# Supplementary Note: Serial Mutants of an 84-Residue Minibinder Against *Helicobacter suis* Beta-Lactamase

The target was beta-lactamase from *Helicobacter suis*; the sequence shown may be one domain of it.

Target sequence: MGSAEGYFSLGVMYHDGQGIGKNYQKALQYYQKAANMGSALAYNNLAIMYHDGQGVVKDYQKAMEYYKKAADMGLASAYFNLGLMYHNGQSVGKDYQKALRYYRKAANGGVATAYHNLAIMYAKGQGVQKDLQKAKEYVKKACKIGYAERVTISRIVKLSSVIFL

Starting minibinder sequence, the first template: MLTVDEQKRLLEKAVFKQGIEAYLEENPTPEYLKKLEKEDIKELKKLYEDLKKENGENSKELEEFFENMIDDLRTIYEILALED

Structure prediction before any mutation:
């Protein structure tokens, strides 16, 4: 009996080749099973595979459809990836206004890279009036979140080492 | 062998990790920021050259993306240097 989390983990294992041979076709199958069971992370990783052409022919439109499904389920990193696609003009024409809207949603969800890219957009006046003070506020938020993430990961690794000893 | 989009993701991740050290140094001197900027640019260039070597092909798309990443990194350091 599989769970959405279990199928997602199997997808990651086959995608990265963790302890088994890398197999993008099996990664796609397990991500699809997890996505069908309501895994926003699986929809996001399906989108990446179509975006990059991993085990499938590259398809930016299908990637965007899968990112939108993950975003509708509340996954902040999917909002970030949609923002990137509009920022770079992938599948759709470059649209700084939509990129800003998606980056703001991702940033509100705690995605540090969204704050980083907002800072650049304000510094360069991309879709907004140039505002270096606002850019500085966003850089600081990105760095603060990035620092907190590093500290948290270090604690988890340290606890895991103690437990396994 | 990495796809071009996978290579772009690695460059983006490298740029994102830069700047945290400057953030932790409250009110960093201009000299300290210049030093960090130079070190970060050098590190990003080394990553880019390693990616080119491993994949054996020159990609105009990746080169243009790398130049944009350098510009973004310089923009971040310009922002960090602003007075409050």
């Amino acid at each position: 009996m599989g769970s959405a989390e279990g199928y997602f983990s199997l997808g990651v294992m086959y995608h990265d080749g963790q302890g088994i041979g890398k197999n993008y076709q099996k990664a796609l199958q397990y991500y699809q099973k997890a996505a069908n069971m309501g895994s926003a992370l699986a929809y996001n990783n399906l989108a990446i595979m179509y975006h990059d052409g991993q085990g499938v022919v590259k398809d930016y439109q299908k990637a965007m459809e899968y990112y939108k499904k993950a975003a509708d389920m509340g996954l902040a990193s999917a909002y970030f990836n949609l923002g990137l696609m509009y920022h770079n003009g992938q599948s759709v024409g470059k649209d700084y206004q939509k990129a800003l809207r998606y980056y703001r949603k991702a940033a509100n969800g705690g995605v540090a890279t969204a704050y980083h890219n907002l800072a650049i957009m304000y510094a360069k006046g991309q879709g907004v009036q140039k505002d270096l003070q606002k850019a500085k506020e966003y850089v600081k938020k990105a760095c603060k979140i990035g620092y907190a993430e590093r500290v948290t990961i270090s604690r988890i690794v340290k606890l895991s080492s103690v437990i396994f000893l | 062998m990495l796809t071009v989009d996978e290579q772009k993701r690695l460059l983006e991740k490298a740029v994102f990790k830069q700047g945290i050290e400057a953030y932790l140094e409250e009110n960093p001197t201009p000299e300290y920021l210049k030093k960090l900027e130079k070190e970060d640019i050098k590190e990003l260039k080394k990553l880019y050259e390693d990616l080119k070597k491993e994949n054996g092909e020159n990609s105009k798309e990746l080169e243009e993306f790398f130049e944009n990443m350098i510009d973004d990194l310089r923009t971040i350091y310009e922002i960090l240097a602003l007075e409050d």

Structures and outcomes alike were computed, not measured: each change in binding reflects how favorably a structure prediction model rated that mutant's interface.

## 1. Glu6→Met/Ile76→Met/Glu83→Gly

This mutant combined three swaps. In the template, binder Glu6, on the first helix, hydrogen-bonded to target Gln54 and lay near target Asp52, a like charge. Binder Ile76, on the third helix, packed against target His116 and Ile120. Binder Glu83, in the C-terminal loop, made only marginal contact with target Gln133 and Lys136.

Next to the template, the triple mutant was predicted to bind the target about equally well, so the template stayed as it was. The modelled pose shifted. Met6 held no steady target contact, Met76 packed on target His116 and Val139, and Gly83 only grazed Lys136. Binder Asp5 lost its contacts with His51 and Asp52, while binder Val4 gained contacts with Ile48 and His51. These losses and gains may have offset one another, but the three swaps cannot be separated.

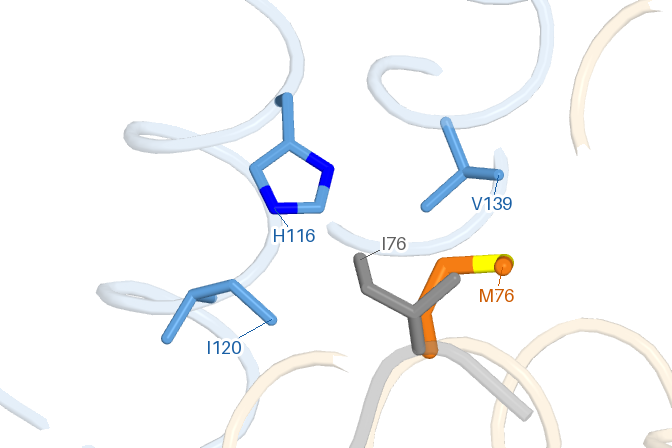
Close-up of Ile76→Met, with the old side chain in gray, the new one in orange and target residues His116, Ile120 and Val139 in blue. The close-ups each come from a single predicted structure, whose polar contacts are dashed; the discussion ignores those that don't recur across predictions.

## 2. Ile79→Gln

Binder Ile79 sat on the third helix, where it packed into a largely greasy patch of the target formed by Ala119, Ala123, Ala135, Lys136 and Val139. The swap put a polar amide there, on a side chain of broadly similar length.

As I read the prediction, Ile79→Gln was a large loss for binding, and the template was kept. The model no longer settled on a trustworthy placement of the binder, so no new contacts can be described. A likely reason is that glutamine's polar end is poorly suited to a patch lined by alanines and a valine.

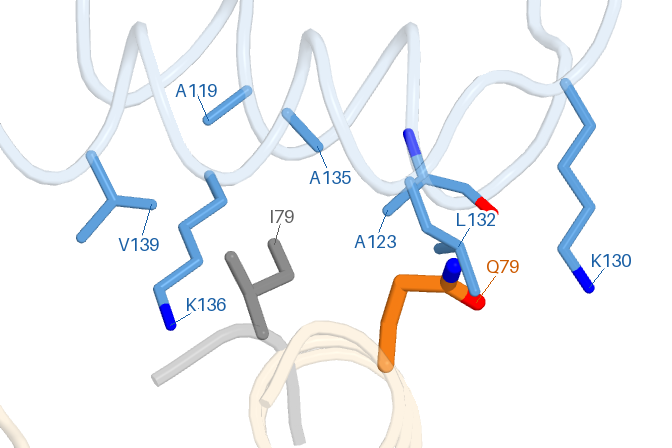
Close-up of Ile79→Gln, with the mutant laid onto the earlier design's pose and target residues Ala119, Ala123, Lys130, Leu132, Ala135, Lys136 and Val139 drawn.

## 3. Ile79→Trp

The same binder position was tested with a bulky aromatic. The template again had Ile79 against target Ala119, Ala123, Ala135, Lys136 and Val139. Tryptophan remains mostly hydrophobic but is far larger.

Seemingly, the mutant's predicted affinity for the target was much lower than the template's, and the swap was not carried forward. Once more the model gave no dependable pose. Since tryptophan is not short of greasy surface, size is the likelier problem: the space that held isoleucine may not have had room for a double ring.

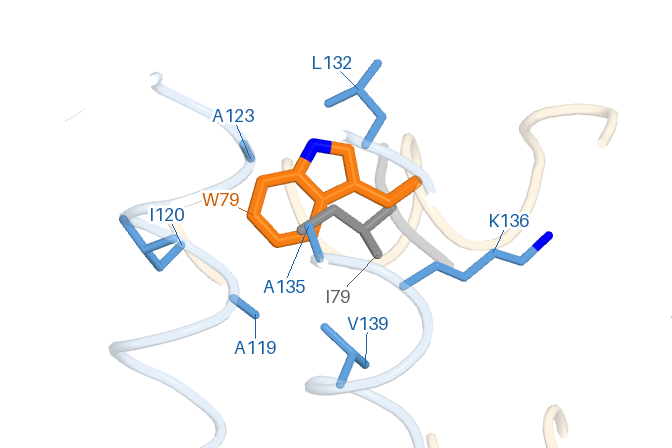
Close-up of Ile79→Trp, with target residues Ala119, Ile120, Ala123, Leu132, Ala135, Lys136 and Val139 drawn.

## 4. Thr75→Asp

Binder Thr75, on the third helix, came only lightly into contact with target Ala123 and Lys124. The swap replaced a small, neutral side chain with a negatively charged one, close to a target lysine.

Binding to the target under Thr75→Asp was predicted to be severely impaired, and the template stood. Asp75 touched target Ile120 and Lys124 only lightly. Elsewhere, binder Asp71 lost its salt bridge with Lys124, and binder Asp5 lost its packing on His51. One plausible factor is that a further acid beside binder Asp71 and Asp72 added repulsion within the helix, but the contacts alone do not account for so large a drop.

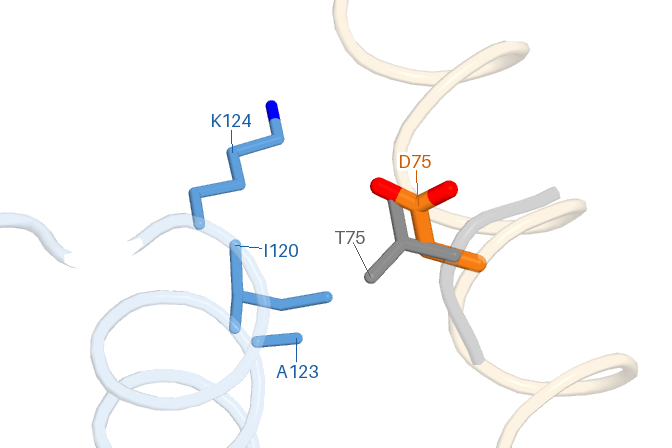
Close-up of Thr75→Asp, with target residues Ile120, Ala123 and Lys124 drawn.

## 5. Arg9→Lys

Binder Arg9, on the first helix, packed on target Ile48, hydrogen-bonded to target His51 and formed a salt bridge with target Asp52. Lysine kept the positive charge but not arginine's broad, flat end group.

Comment attached to Arg9→Lys: it was predicted to hurt binding, and the template was unchanged. Lys9 held no steady target contact. Nearby, binder Asp5 lost its packing on His51, and binder Glu6 lost its hydrogen bond to Gln54. Charge alone was apparently not enough here; arginine's larger group, with more ways to hydrogen-bond, probably suited His51 and Asp52 better.

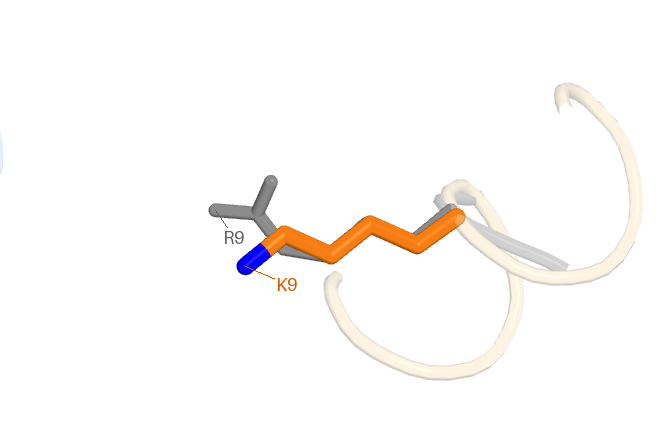
Close-up of Arg9→Lys, with the old binder laid onto the new pose and no target residue close enough to be drawn.

## 6. Thr3→Ser

Binder Thr3 lay in the loop before the first helix and only brushed target Asp52. Serine kept the hydroxyl and dropped a methyl group.

Next to the template, the Thr3→Ser mutant was predicted to bind the target about equally well, so Thr3 was retained. The Ser3 side chain hydrogen-bonded to the backbone of target Asp52. That extra contact brought no predicted benefit, perhaps because a single hydrogen bond at the edge of an interface is often largely offset by the cost of giving up water.

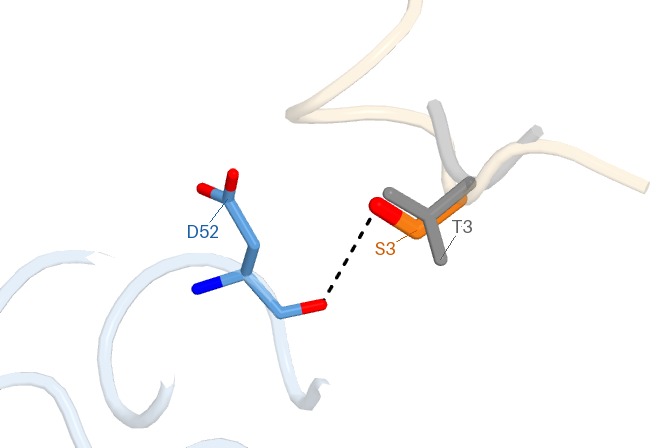
Close-up of Thr3→Ser, with target residue Asp52 drawn.

## 7. Glu6→Asp

Binder Glu6 was revisited, this time alone. In the template it packed on and hydrogen-bonded to target Gln54, despite the like charge of target Asp52 nearby. Aspartate kept the acid but was one carbon shorter.

To my eye, Glu6→Asp was a loss for binding in the prediction, and it was not carried forward. Asp6 made only slight contact with Gln54. The pose also shifted, and binder Asp5 lost both its packing on His51 and its salt bridge with Lys58. The shorter side chain probably could not maintain the link to Gln54 while still carrying a charge close to Asp52.

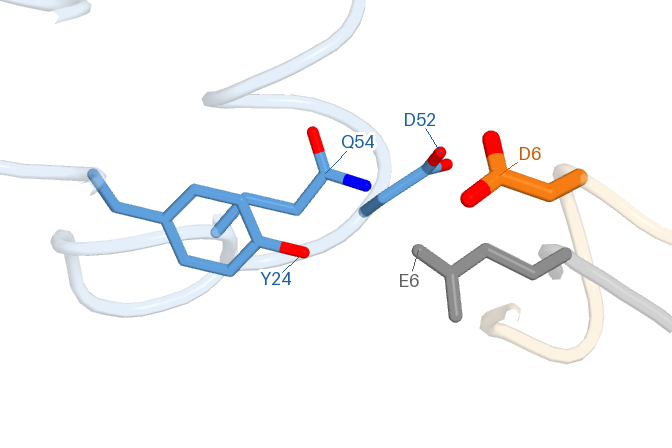
Close-up of Glu6→Asp, with target residues Tyr24, Asp52 and Gln54 drawn.

## 8. Phe16→Val/Asp71→Tyr/Leu82→Lys

Three swaps were again made together. Binder Phe16, on the first helix, packed on target Ala112, Thr113 and His116. Binder Asp71, on the third helix, formed a salt bridge with target Lys124. Binder Leu82, in the C-terminal loop, packed on target Leu132, and its backbone hydrogen-bonded to Lys136.

The triple mutant's affinity was predicted to be lower than the template's, and none of the swaps was kept. Val16 reached only Thr113. Tyr71 packed on Lys124 in place of the salt bridge, and Lys82 kept both of the old contacts. The smaller side chain at 16 and the missing charge pair at 71 are both credible causes, but this mutant cannot divide the loss between them.

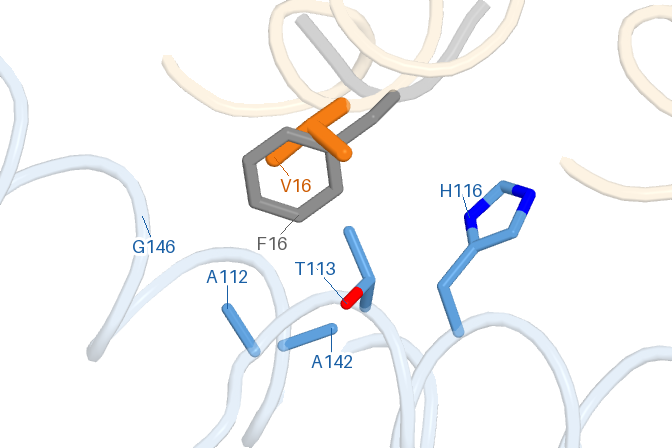
Close-up of Phe16→Val, with target residues Ala112, Thr113, His116, Ala142 and Gly146 drawn.

## 9. Arg9→Phe

Binder Arg9, with its contacts to target Ile48, His51 and Asp52, was next replaced by an uncharged aromatic. Phenylalanine could in principle pack on Ile48, but it could not pair with Asp52.

Binding to the target under Arg9→Phe was predicted to be impaired, and Arg9 remained. Phe9 held no steady target contact, and binder Asp5 again lost its packing on His51. The likely reason is the loss of the positive charge opposite Asp52, which a greasy ring cannot replace.

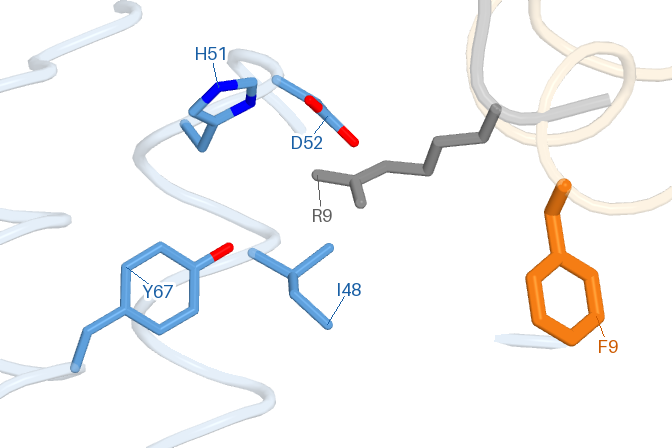
Close-up of Arg9→Phe, with target residues Ile48, His51, Asp52 and Tyr67 drawn.

## 10. Ile79→Glu

Binder Ile79 was now exchanged for an acid. Its surroundings were unchanged: target Ala119, Ala123, Ala135, Lys136 and Val139. Lys136 offered a possible partner for a negative charge.

Comment attached to Ile79→Glu: it was predicted to hurt binding badly, and the template was kept. The model found no reliable pose, so no pairing with Lys136 can be claimed. Placing a charge among alanines and a valine was probably too costly for one nearby lysine to repay.

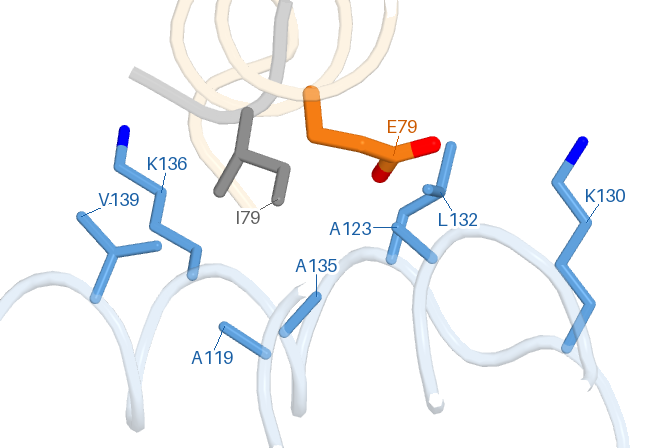
Close-up of Ile79→Glu, with the mutant laid onto the earlier design's pose and target residues Ala119, Ala123, Lys130, Leu132, Ala135, Lys136 and Val139 drawn.

## 11. Asp5→Glu/Lys17→Gln/Glu21→Asp

All three swaps lay on the binder's first helix. Asp5 packed on target His51 and Asp52 and formed a salt bridge with target Lys58. Lys17 barely met target Arg150, a like charge, and Glu21 had no steady target contact.

Next to the template, this triple mutant was predicted to bind the target far better, and all three swaps were carried forward into a new template. Glu5 kept the contacts of Asp5. Gln17 packed on Arg150, and Asp21 formed a salt bridge with it. Removing one positive charge near Arg150 and pairing it with an acid is a sensible explanation, though the swaps were never tested apart.

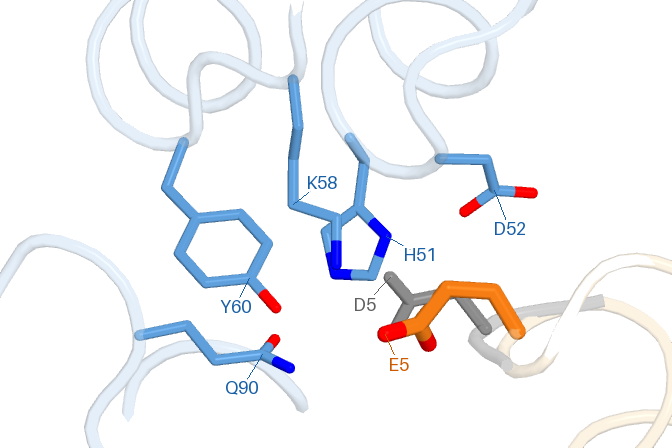
Close-up of Asp5→Glu, with target residues His51, Asp52, Lys58, Tyr60 and Gln90 drawn.

## 12. Gly19→Ala

Binder Gly19, on the first helix, only just touched target Cys143. The swap added a single methyl group.

As I see it, Gly19→Ala was a large loss for binding in the prediction, and Gly19 stayed. The pose shifted, and Ala19 had no steady target contact. Binder Glu5, Glu6 and Arg9 lost their polar links to Lys58, Gln54 and Asp52, while binder Leu10 and Ala14 picked up contacts with Ile156, Val151 and Thr152. The helix may have sat too close to the target at this point to admit even a methyl group.

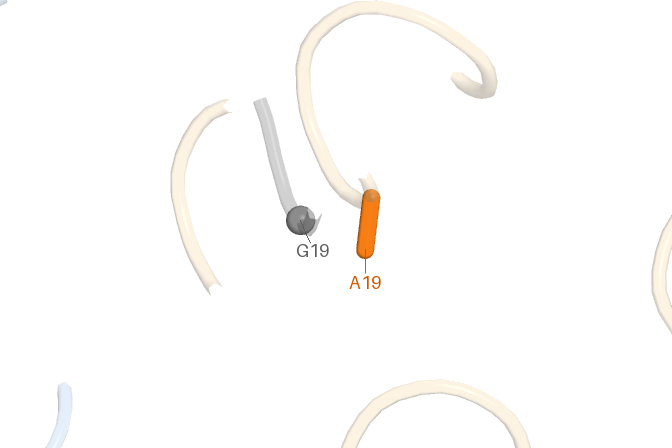
Close-up of Gly19→Ala, with the old binder laid onto the new pose and no target residue close enough to be drawn.

## 13. Met69→Gln

Binder Met69, on the third helix, had no steady contact with the target. The swap exchanged a greasy side chain for a polar one of similar length.

Seemingly, the mutant's predicted affinity was higher than the template's, and Met69→Gln was carried forward. Gln69 did not touch the target either. Elsewhere, binder Gln17 now hydrogen-bonded to Arg150 instead of packing on it, binder Ile20 packed on Tyr147, and binder Tyr23 packed on Lys144. Nothing in the contacts shows how position 69 would cause these changes, so the gain remains unexplained.

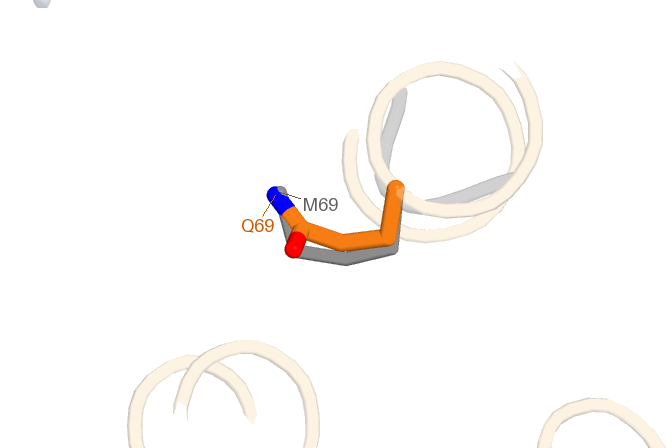
Close-up of Met69→Gln, with no target residue close enough to be drawn.

## 14. Leu80→Phe

Binder Leu80, near the end of the third helix, made slight contact with target Val139. Phenylalanine offered a larger greasy surface.

Binding to the target under Leu80→Phe was predicted to be preserved, with no clear change, so Leu80 was retained. Phe80 packed more fully on Val139. The added contact was apparently too small or too peripheral to matter.

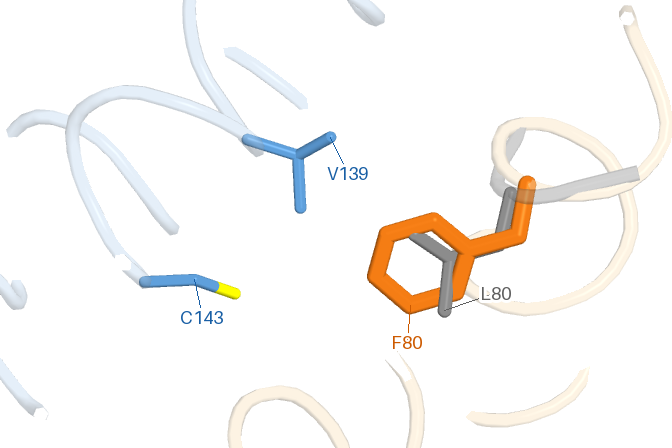
Close-up of Leu80→Phe, with target residues Val139 and Cys143 drawn.

## 15. Tyr23→Leu

Binder Tyr23, on the first helix, packed on target Lys140, Cys143 and Lys144. Leucine kept some greasy bulk but lost the aromatic ring and hydroxyl.

Comment attached to Tyr23→Leu: it was predicted to hurt binding, and the template held. Leu23 packed on Val139, Lys140 and Cys143 but no longer on Lys144, and binder Ile20 lost its packing on Tyr147 and Arg150. An aromatic ring can lie favorably against lysine side chains, which may be why leucine was a poor substitute.

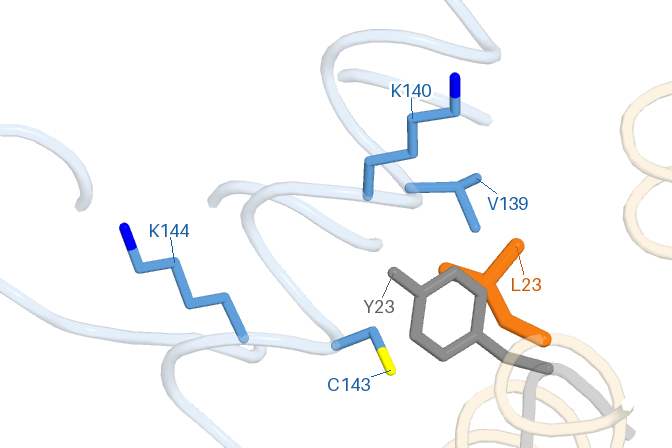
Close-up of Tyr23→Leu, with target residues Val139, Lys140, Cys143 and Lys144 drawn.

## 16. Phe16→Leu

Binder Phe16 was changed alone here. In the current template it packed on target Ala112, Thr113, His116 and Gly146. Leucine was greasy too, but smaller and not aromatic.

Next to the template, the Phe16→Leu mutant was predicted to bind the target far worse, and Phe16 stayed. Leu16 kept Ala112 and Thr113 but lost His116 and Gly146. Binder Glu5 also lost its contacts with His51, Lys58 and Tyr60. The site probably needed the full breadth of the phenyl ring.

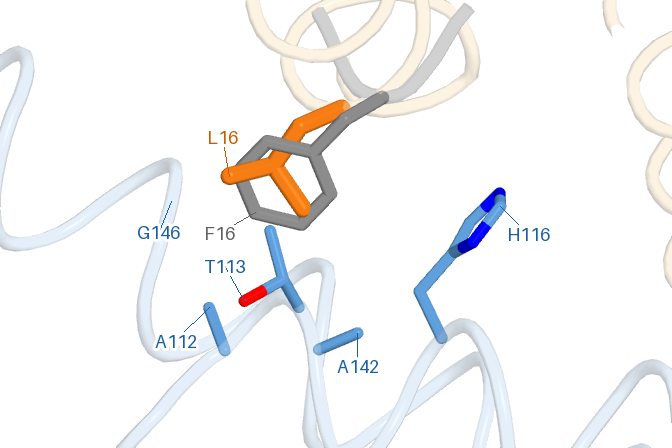
Close-up of Phe16→Leu, with target residues Ala112, Thr113, His116, Ala142 and Gly146 drawn.

## Overall best design

The best design was the template carrying Asp5→Glu/Lys17→Gln/Glu21→Asp and Met69→Gln, predicted to bind far better than the starting minibinder.

Final minibinder sequence: MLTVEEQKRLLEKAVFQQGIDAYLEENPTPEYLKKLEKEDIKELKKLYEDLKKENGENSKELEEFFENQIDDLRTIYEILALED

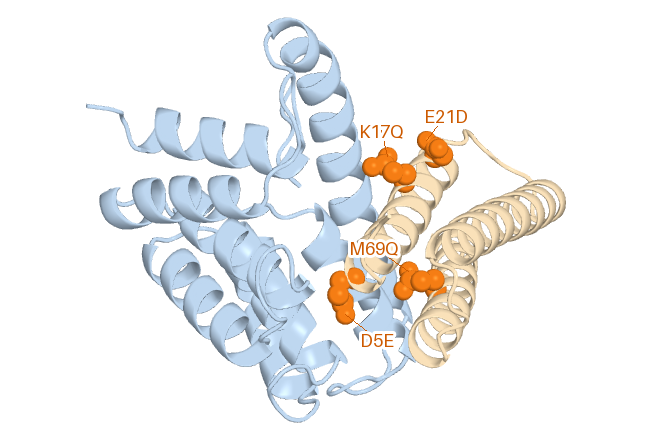
The whole final complex, with the target in pale blue, the binder in pale orange and the side chains that differ from the start as orange spheres.

## What this target wants from a binder

The predictions favor a greasy, well-fitted core flanked by matched charges. Binder position 79 wants isoleucine against target Ala119, Ala123, Ala135 and Val139; polar, charged and oversized replacements all failed badly in the model. Position 16 wants phenylalanine against Ala112, Thr113 and His116, since leucine alone was much worse. Position 23 favors tyrosine beside Lys140 and Lys144, and position 19 favors glycine, where even alanine was costly.

Around the core, position 9 favors arginine facing His51 and Asp52; neither lysine nor phenylalanine sufficed. Near Arg150, a neutral glutamine at 17 and an acid at 21 look favorable, although they were tested only together and alongside Glu5. Acids at 71, 72 and 84 pair with target Lys124, Lys136 and Lys140 in the final model, but none was tested alone. Position 6 is less settled: aspartate was worse, yet methionine was tolerated in combination with other swaps.

Things to avoid are an extra acid at 75, added bulk at 19, and anything but a snug aliphatic side chain at 79. Positions 3 and 80 tolerated the conservative swaps tried, so new contacts there promise little.